# Editing a minibinder against a Fomitopsidaceae YCII-related domain-containing protein

Target sequence: MALQPISGTVTAHEAGPHVQLSGSRSDSSVMRKQRSPKMSQANLTLSYYVWAPDSKAGDVAQKRQAILAEHTEWITARRADGSVLYGGAILAKDVKLPLASNPEIAGTILIVKADSQEAARKLVEQEPYYKAGVWDTSDIKVAPVLSRA

Starting binder sequence: GLSFDEMMQLLEILLEQAPSREQIEDLLEWIERQLRRNGRRFTPEQRRAVERLKRALQRMIRAMDNQ

Co-folded model of the target and the binder:
């Protein structure tokens, strides 16, 4: 007696007596919900990731430290106006939380809101670390990202 | 105590994570403690970088208070 051959899934019913409030497939057109799971673009948002590795120059750590204030203010202003959705240090090595020691920074990642990939790159070029040569600007990657909000 | 390099790396990591007003106030207090413990070992350039960062954090708090 141990087997219940139920796929748990009776196929075809949705057609419960009520609607099917939930976007039912009951074939009543009156109850058709607006969203279709197959082709829905509802809540898609477009942003751009930016991967900015540090320059290999020997003075990069000192440059970072000397202009951390400018970097912090830039990112805060860009978060406030909605053009930077996320900013974070890329770490040189894997870590576990809570941090046991200070990890070395190897670069920066940003997620930015912009009208195009070209606009996203121009925004990145205003960043103080870009201007001061903290990042290896020839190796910065900018690419579009879709997500569901 | 933390070295200047360690302090600044930790501050960058934490500040890039969109800190709240309270978190910024906690960081300002923490910076003051580090200056009392270790600040005599910082060069004049390093102390200027810390002071600029403190002022930036204070401006961020004022901006949050004006919303």
């Amino acid at each position: 007696m141990a087997l219940q051959p139920i796929s748990g899934t009776v196929t075809a019913h949705e057609a419960g007596p009520h609607v099917q409030l939930s976007g039912s497939r009951s074939d009543s057109s009156v109850m058709r919900k607006q969203r279709s799971p197959k082709m829905s673009q509802a809540n898609l948002t477009l942003s751009y990731y930016v991967w900015a590795p540090d320059s290999k120059a020997g003075d990069v750590a000192q440059k970072r430290q000397a202009i951390l204030a400018e970097h912090t203010e830039w990112i805060t202003a860009r978060r406030a106006d909605g053009s930077v959705l996320y900013g974070g240090a890329i770490l040189a090595k894997d870590v576990k939380l809570p941090l046991a020691s200070n990890p070395e920074i190897a670069g920066t990642i940003l997620i930015v809101k912009a009208d195009s990939q070209e606009a996203a790159r121009k925004l990145v070029e205003q960043e103080p670390y870009y201007k001061a040569g903290v990042w290896d600007t020839s190796d910065i990657k900018v690419a579009p990202v879709l997500s569901r909000a | 105590g933390l070295s200047f390099d360690e302090m600044m790396q930790l501050l960058e990591i934490l500040l890039e994570q969109a800190p709240s007003r309270e978190q910024i106030e906690d960081l300002l207090e923490w910076i003051e403690r580090q200056l009392r413990r270790n600040g005599r070992r910082f060069t004049p350039e390093q102390r200027r970088a810390v002071e600029r960062l403190k002022r930036a954090l204070q401006r961020m708090i004022r901006a949050m208070d004006n919303q």

The site on this YCII-related protein combines a helical face from Arg64 to Arg79, nearby Tyr129, a strand around Gly88, and a loop bearing Asn102, Pro103 and Ile105. Helix 1 of the 67-residue binder spans these elements, while helix 3 lies along the helical face.

All structures and outcomes here are computed predictions that only experiments could confirm. Each round edits the running best; edited residues belong to the binder and their contact partners to the target.

## Round 1: Gln9 to Leu, Glu12 to Asp, Met60 to Ser

Gln9 rests on target Ile105, Glu12 bonds with Arg64 and Tyr129, and Met60 covers Thr72 and Thr76. The variant underperforms the starting design in silico.

In a shifted pose, Leu9 adds Asn102, Asp12 keeps both bonds but stops packing against Tyr129, and Ser60 hydrogen-bonds to Thr76 but leaves Thr72. Reduced nonpolar coverage may be the cost.

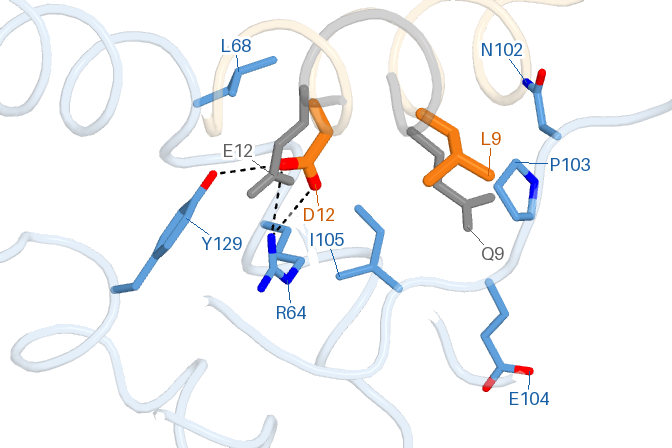
Glu12 to Asp and Gln9 to Leu near target Arg64, Ile105 and Tyr129, with old side chains gray, new ones orange and target residues blue. These views use one predicted model apiece and draw its polar contacts as dashes; the text goes by what most predictions agree on, which may be fewer bonds.

## Round 2: Arg59 to Leu, Met60 to Thr

On helix 3, Arg59 forms a salt bridge with target Glu73, and Met60 spans Thr72 and Thr76. These edits underperform in silico.

Leu59 only grazes Glu73, and Thr60 retains just Thr76. Losing a charge pair while uncovering Thr72, which binder Leu15 also leaves, probably hurts.

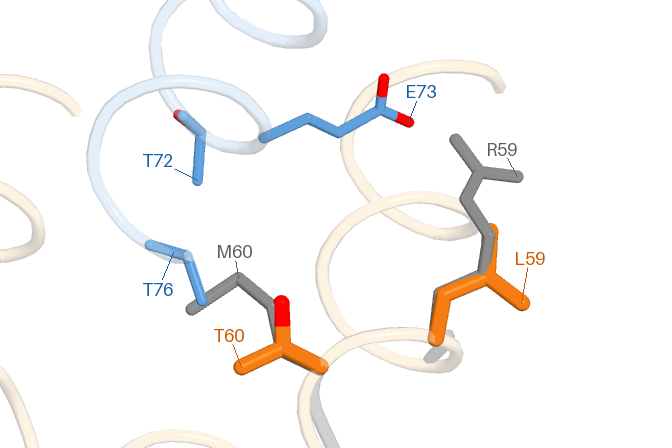
Met60 to Thr and Arg59 to Leu beside target Thr72, Glu73 and Thr76.

## Round 3: Met8 to Leu, Leu15 to Gln, Glu16 to Thr

Along helix 1, Met8 touches target Gln65 and Leu68, Leu15 meets Thr72, and Glu16 hydrogen-bonds to His71, Arg79 and Ala89. In silico, the variant underperforms by a wide margin.

No reliable placement emerges, so its contacts are unknown. A polar residue at 15 and a shorter one at 16 may together undermine the helix's footing.

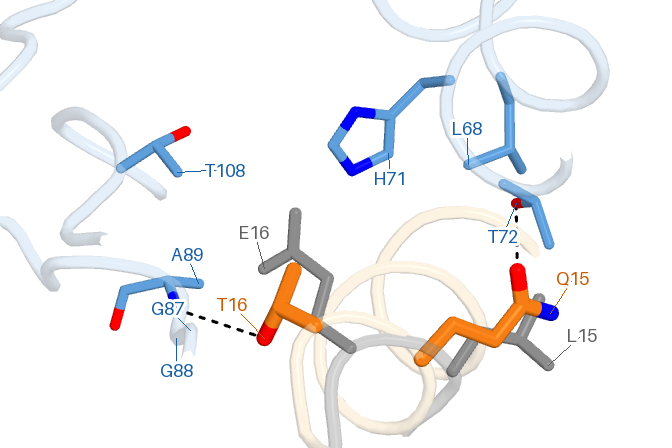
Glu16 to Thr and Leu15 to Gln with target His71, Thr72 and Gly88.

## Round 4: Met8 to Thr, Leu57 to Ile

Met8 lies across target Gln65 and Leu68, whereas Leu57 merely brushes Thr72. The pair underperforms in silico.

Thr8 scarcely reaches its partners, and Ile57 has no lasting target contact. Threonine's shorter reach and lower helix propensity are plausible causes.

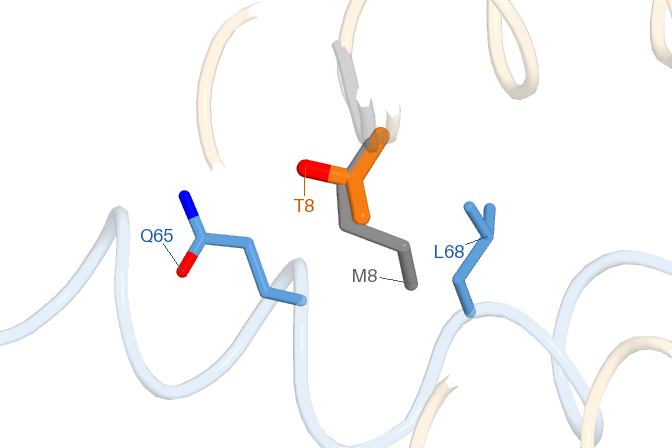
Met8 to Thr beside target Gln65 and Leu68.

## Round 5: Asp5 to Ser, Arg52 to Lys

Asp5 hydrogen-bonds to target Gln65, while Arg52 bonds to the Ala66 backbone and pairs with Glu70. The variant outperforms the start in silico and becomes the running best.

Ser5 and Lys52 make the same interactions, so the contacts leave the gain unexplained.

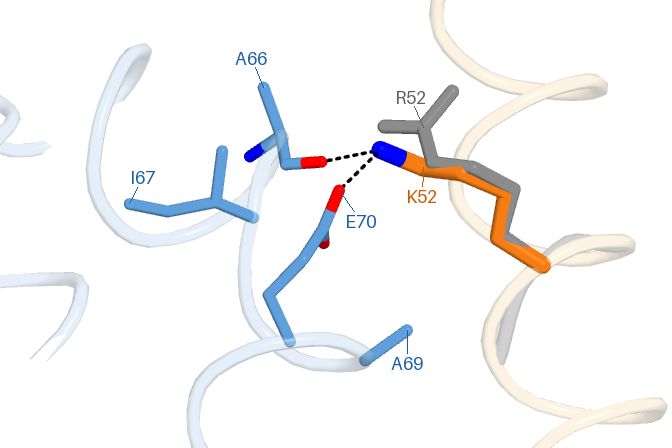
Arg52 to Lys near target Ala66 and Glu70.

## Round 6: Ala49 to Ile, Met60 to Ile

Ala49 sits against target Ala66, and Met60 against Thr72 and Thr76. The two isoleucines outperform the running best in silico and are carried forward.

Ile49 stays on Ala66, Ile60 adds Glu73 to both threonines, and binder Lys52 settles against Ala69 and Glu70. Snugger packing along helix 3 likely outweighs losses on helix 1, including Glu16's bond to the target Ala89 backbone.

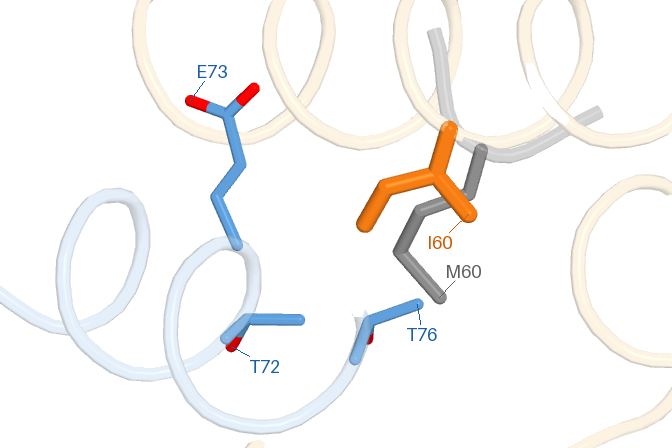
Met60 to Ile beside target Thr72, Glu73 and Thr76.

## Round 7: Ala56 to Asn, Ile60 to Lys

Ala56 nestles against target Ala69 and Glu73, and Ile60 covers Thr72, Glu73 and Thr76. This combination greatly underperforms in silico.

Asn56 loses Ala69, and Lys60 keeps only Thr76, adding a hydrogen bond. Binder Lys52 and Leu53 also shed contacts, suggesting that these polar side chains unseat helix 3.

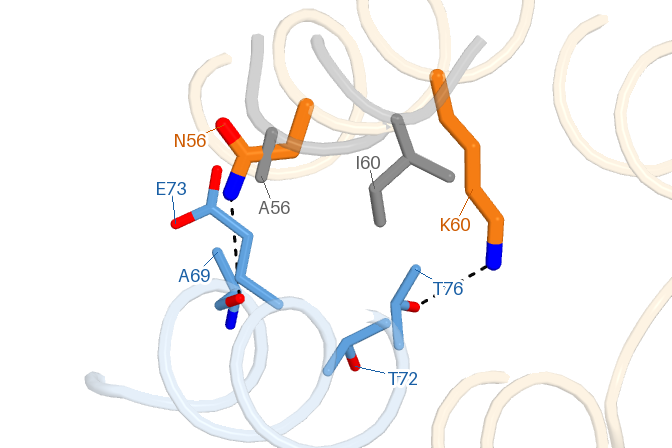
Ile60 to Lys and Ala56 to Asn near target Ala69, Glu73 and Thr76.

## Round 8: Leu15 to Phe, Leu53 to Trp

Leu15 contacts target Thr72, and Leu53 contacts Leu68 and Ala69. In silico, the aromatic pair underperforms.

Both rings keep those partners, and Trp53 hydrogen-bonds to Thr72. Binder Ile60 loses Thr72, however, so the added bulk may displace neighbouring packing.

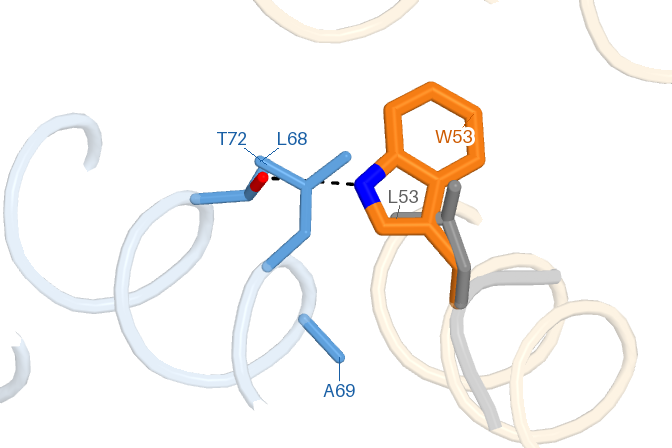
Leu53 to Trp with target Leu68, Ala69 and Thr72.

## Round 9: Met8 to Tyr, Ile13 to Thr, Arg59 to Lys

Met8 meets target Gln65 and Leu68, Ile13 leans on Pro103 and Ile105, and Arg59 pairs with Glu73. The result underperforms severely in silico.

Tyr8 and Lys59 preserve their contacts, but Thr13 nearly lets go of the loop, and binder Glu12 loses its bonds to Arg64 and Tyr129. Less hydrophobic contact at 13, or crowding at 8, could disturb helix 1.

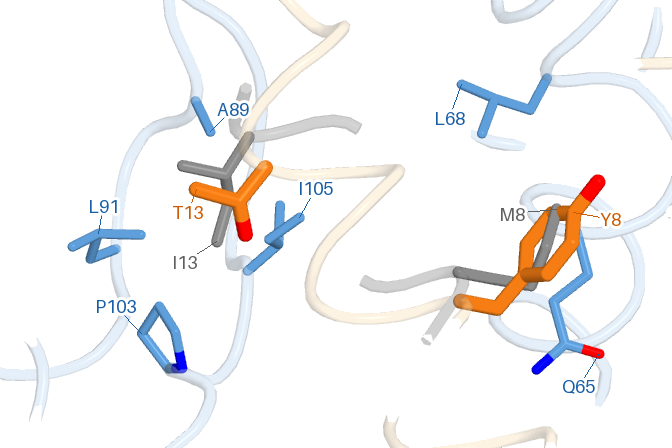
Ile13 to Thr and Met8 to Tyr near target Leu68, Pro103 and Ile105.

## Round 10: Phe4 to His, Leu15 to Arg, Leu57 to Glu

Phe4 rests on target Gln65 and Leu15 on Thr72, which Leu57 skims. The variant markedly underperforms in silico.

Its position on the target is uncertain. Replacing two leucines with charged residues may disrupt the interface or the binder's own fold.

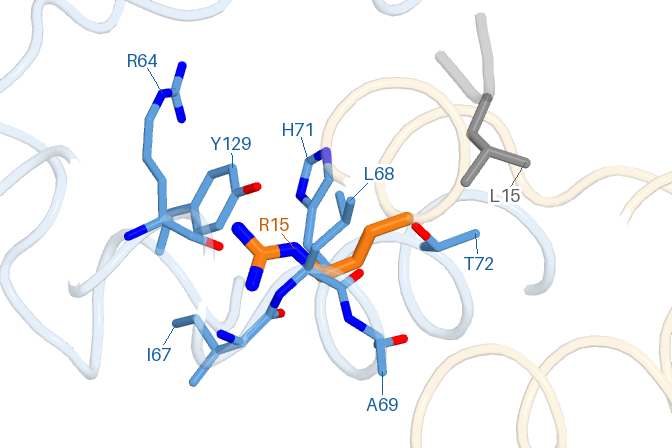
Leu15 to Arg, laid onto the earlier design's pose, near target Leu68, His71 and Thr72.

## Round 11: Gln9 to Trp, Lys52 to His

Gln9 touches target Ile105, while Lys52 engages Ala66, Ala69 and Glu70. The variant roughly matches the running best in silico and is not kept.

The pose shifts, with Trp9 spreading over Leu99, Asn102, Pro103 and Ile105. His52 hydrogen-bonds to Glu70 but lacks the salt bridge and the Ala66 bond, so gains and losses may cancel.

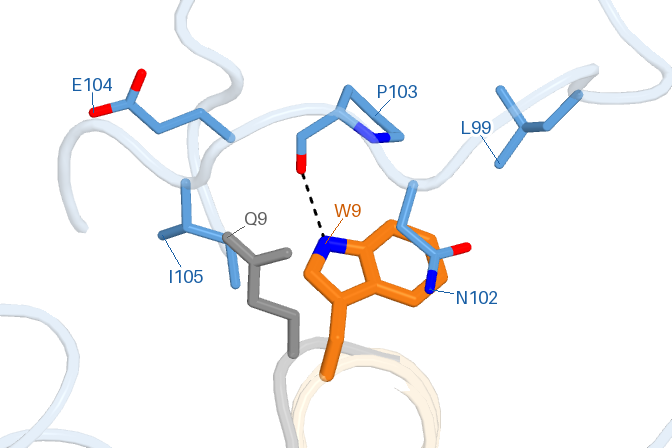
Gln9 to Trp beside target Leu99, Asn102, Pro103 and Ile105.

## Round 12: Ser3 to Thr, Leu10 to Glu

Ser3 has no persistent partner, and Leu10 just reaches target Asn102. Performance in silico is essentially unchanged, and the running best stands.

Thr3 remains free, while Glu10 hydrogen-bonds to Asn102. Losses elsewhere, including binder Glu6's bond to that same residue, may offset this.

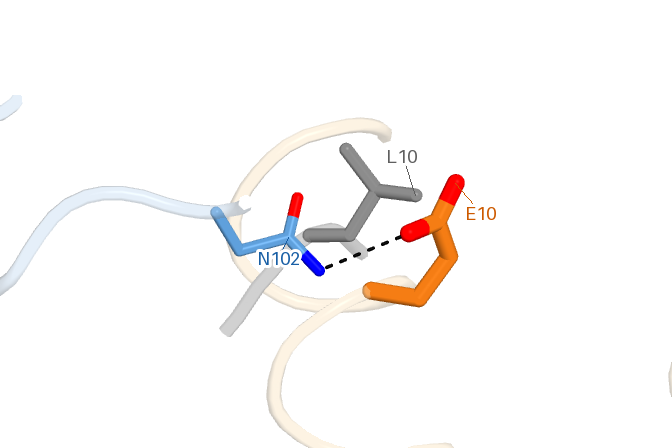
Leu10 to Glu beside target Asn102.

## Round 13: Leu10 to Phe, Leu15 to Ile, Ala18 to Met

Leu10 grazes target Asn102, Leu15 meets Thr72, and Ala18, in a loop, touches Arg79. Together the edits underperform in silico.

Those contacts persist and Met18 adds Tyr86, so the contacts do not account for the decline.

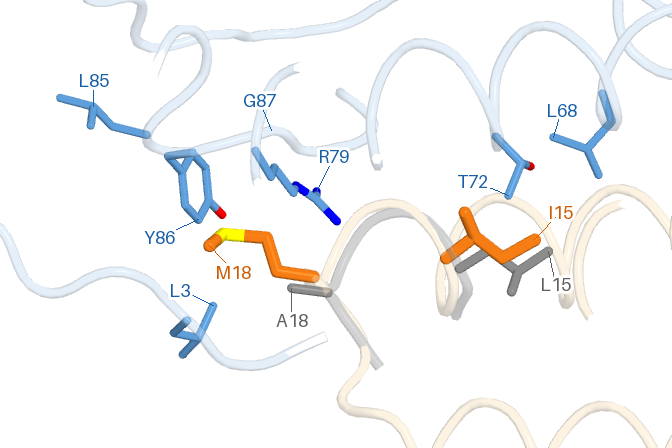
Ala18 to Met and Leu15 to Ile near target Thr72, Arg79 and Tyr86.

## Round 14: Ser5 to Thr, Glu6 to Asp

Ser5 hydrogen-bonds to target Gln65, and the Glu6 backbone to Asn102. In silico the variant is about level with the running best, which stays.

Thr5 loses its bond, suggesting that it contributes little. Asp6 keeps the backbone bond, which needs no particular side chain.

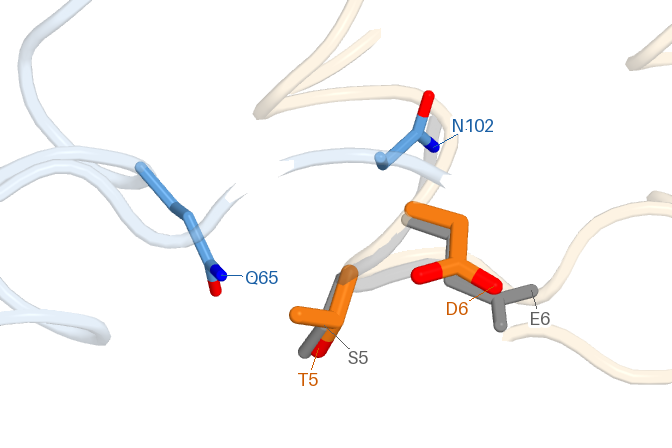
Glu6 to Asp and Ser5 to Thr with target Gln65 and Asn102.

## Round 15: Gln9 to Asn, Glu12 to Asp, Gln17 to Ala

Gln9 touches target Ile105, Glu12 bonds with Arg64 and Tyr129, and Gln17 skims Tyr86 through Gly88. This trio outperforms the running best in silico and replaces it.

Asn9 keeps Ile105 and gains hydrogen bonds to Asn102 and the Pro103 backbone. Asp12 retains both bonds, Ala17 stays peripheral, and binder Ile13 gains Leu91. Asp12 also appears in the underperforming variant of round 1, so Asn9's loop bonds are a likelier explanation, though no edit is isolated.

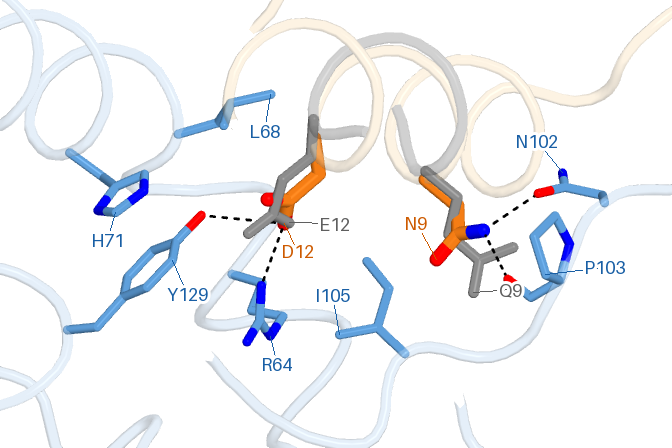
Glu12 to Asp and Gln9 to Asn near target Arg64, Asn102, Pro103 and Tyr129.

## Round 16: Glu16 to Ser, Lys52 to Arg

Glu16 engages target His71, Arg79 and Gly88, while Lys52 bonds with Ala66 and Glu70. The pair performs comparably in silico and is set aside.

Ser16 keeps all three partners, and Arg52 keeps both bonds with less packing. A negative charge at 16 appears dispensable.

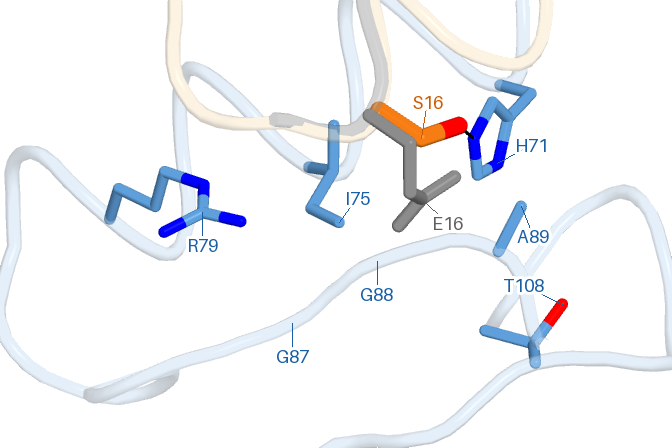
Glu16 to Ser beside target His71, Arg79 and Gly88.

## Round 17: Glu6 to Ser, Ile13 to Met

The Glu6 backbone bonds to target Asn102, and Ile13 lies among Leu91, Pro103 and Ile105. The edits make little difference in silico and are not adopted.

Ser6 preserves the bond, and Met13 adds Ala89 to the same patch, which seems to accept either hydrophobic side chain.

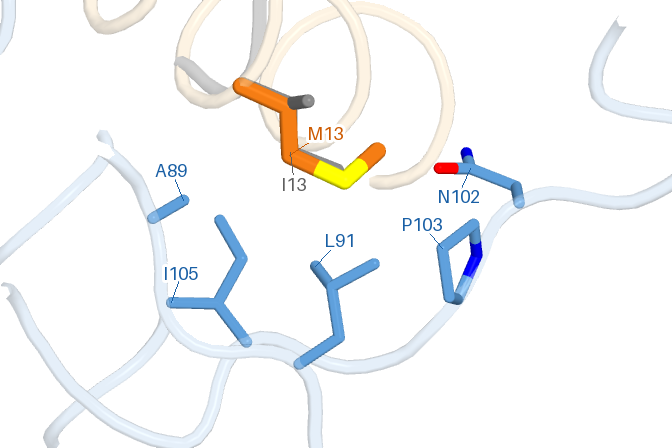
Ile13 to Met with target Ala89, Leu91, Pro103 and Ile105.

## Round 18: Glu16 to Asn, Ala56 to Tyr

Glu16 hydrogen-bonds to target His71 and, through its backbone, Arg79; Ala56 touches Ala69 and Glu73. The outcome in silico is a near tie, leaving the running best in place.

Asn16 maintains both bonds, and Tyr56 adds Glu70 while retaining both partners. Position 56 apparently has room for a ring.

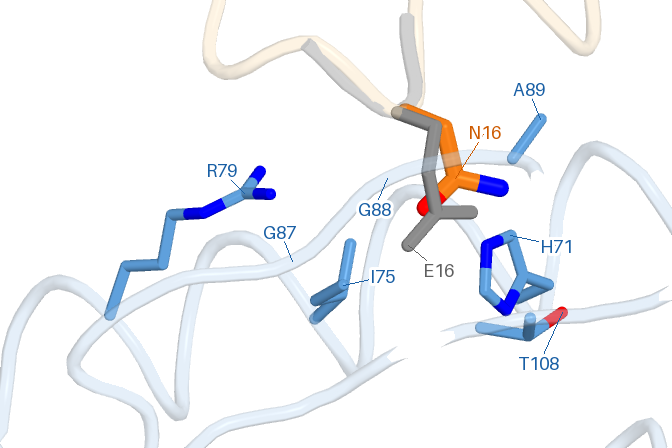
Glu16 to Asn near target His71, Arg79 and Gly88.

## The final design

The overall best comes from round 15 and far outperforms the start in silico, with a confidently predicted interface. It carries Asp5 to Ser, Gln9 to Asn, Glu12 to Asp, Gln17 to Ala, Ala49 to Ile, Arg52 to Lys and Met60 to Ile.

Final sequence: GLSFSEMMNLLDILLEAAPSREQIEDLLEWIERQLRRNGRRFTPEQRRIVEKLKRALQRIIRAMDNQ

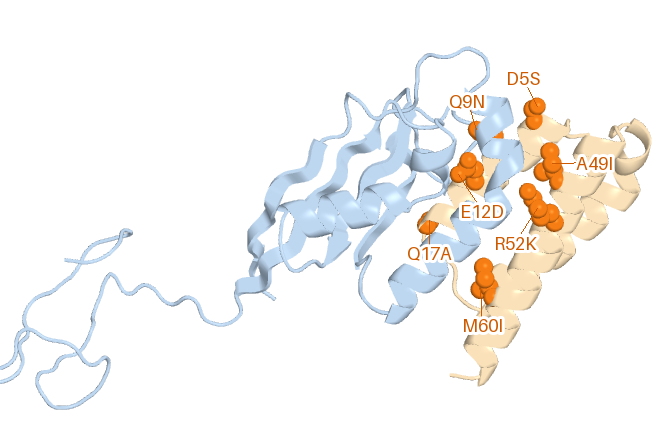
The final complex, with the target pale blue, the binder pale orange and side chains that differ from the start as orange spheres.

## What the predictions favor

Because edits come in groups, preferences at single positions are inferences. On binder helix 1, the predictions favor Asn9 for hydrogen bonds to the target loop, an acid at 12 for target Arg64 and Tyr129, and a hydrogen-bonding Glu, Ser or Asn at 16 for target His71. Between these belong hydrophobic residues: Met8 against target Leu68, Ile or Met at 13 against Pro103 and Ile105, and Leu15 against Thr72.

On helix 3, they favor Ile49, Leu53 and Ile60 along the target helix, with Ala or Tyr at 56 on target Ala69. Lys or Arg at 52 and Arg59 complement target Glu70 and Glu73. Binder positions 3, 5, 6 and 10 appear more forgiving.

The predictions disfavor polar residues at 60 and paired aromatics at 15 and 53. Every variant replacing Met8 or Leu15 underperforms in silico, and all the largest setbacks put polar or charged side chains at nonpolar interface positions.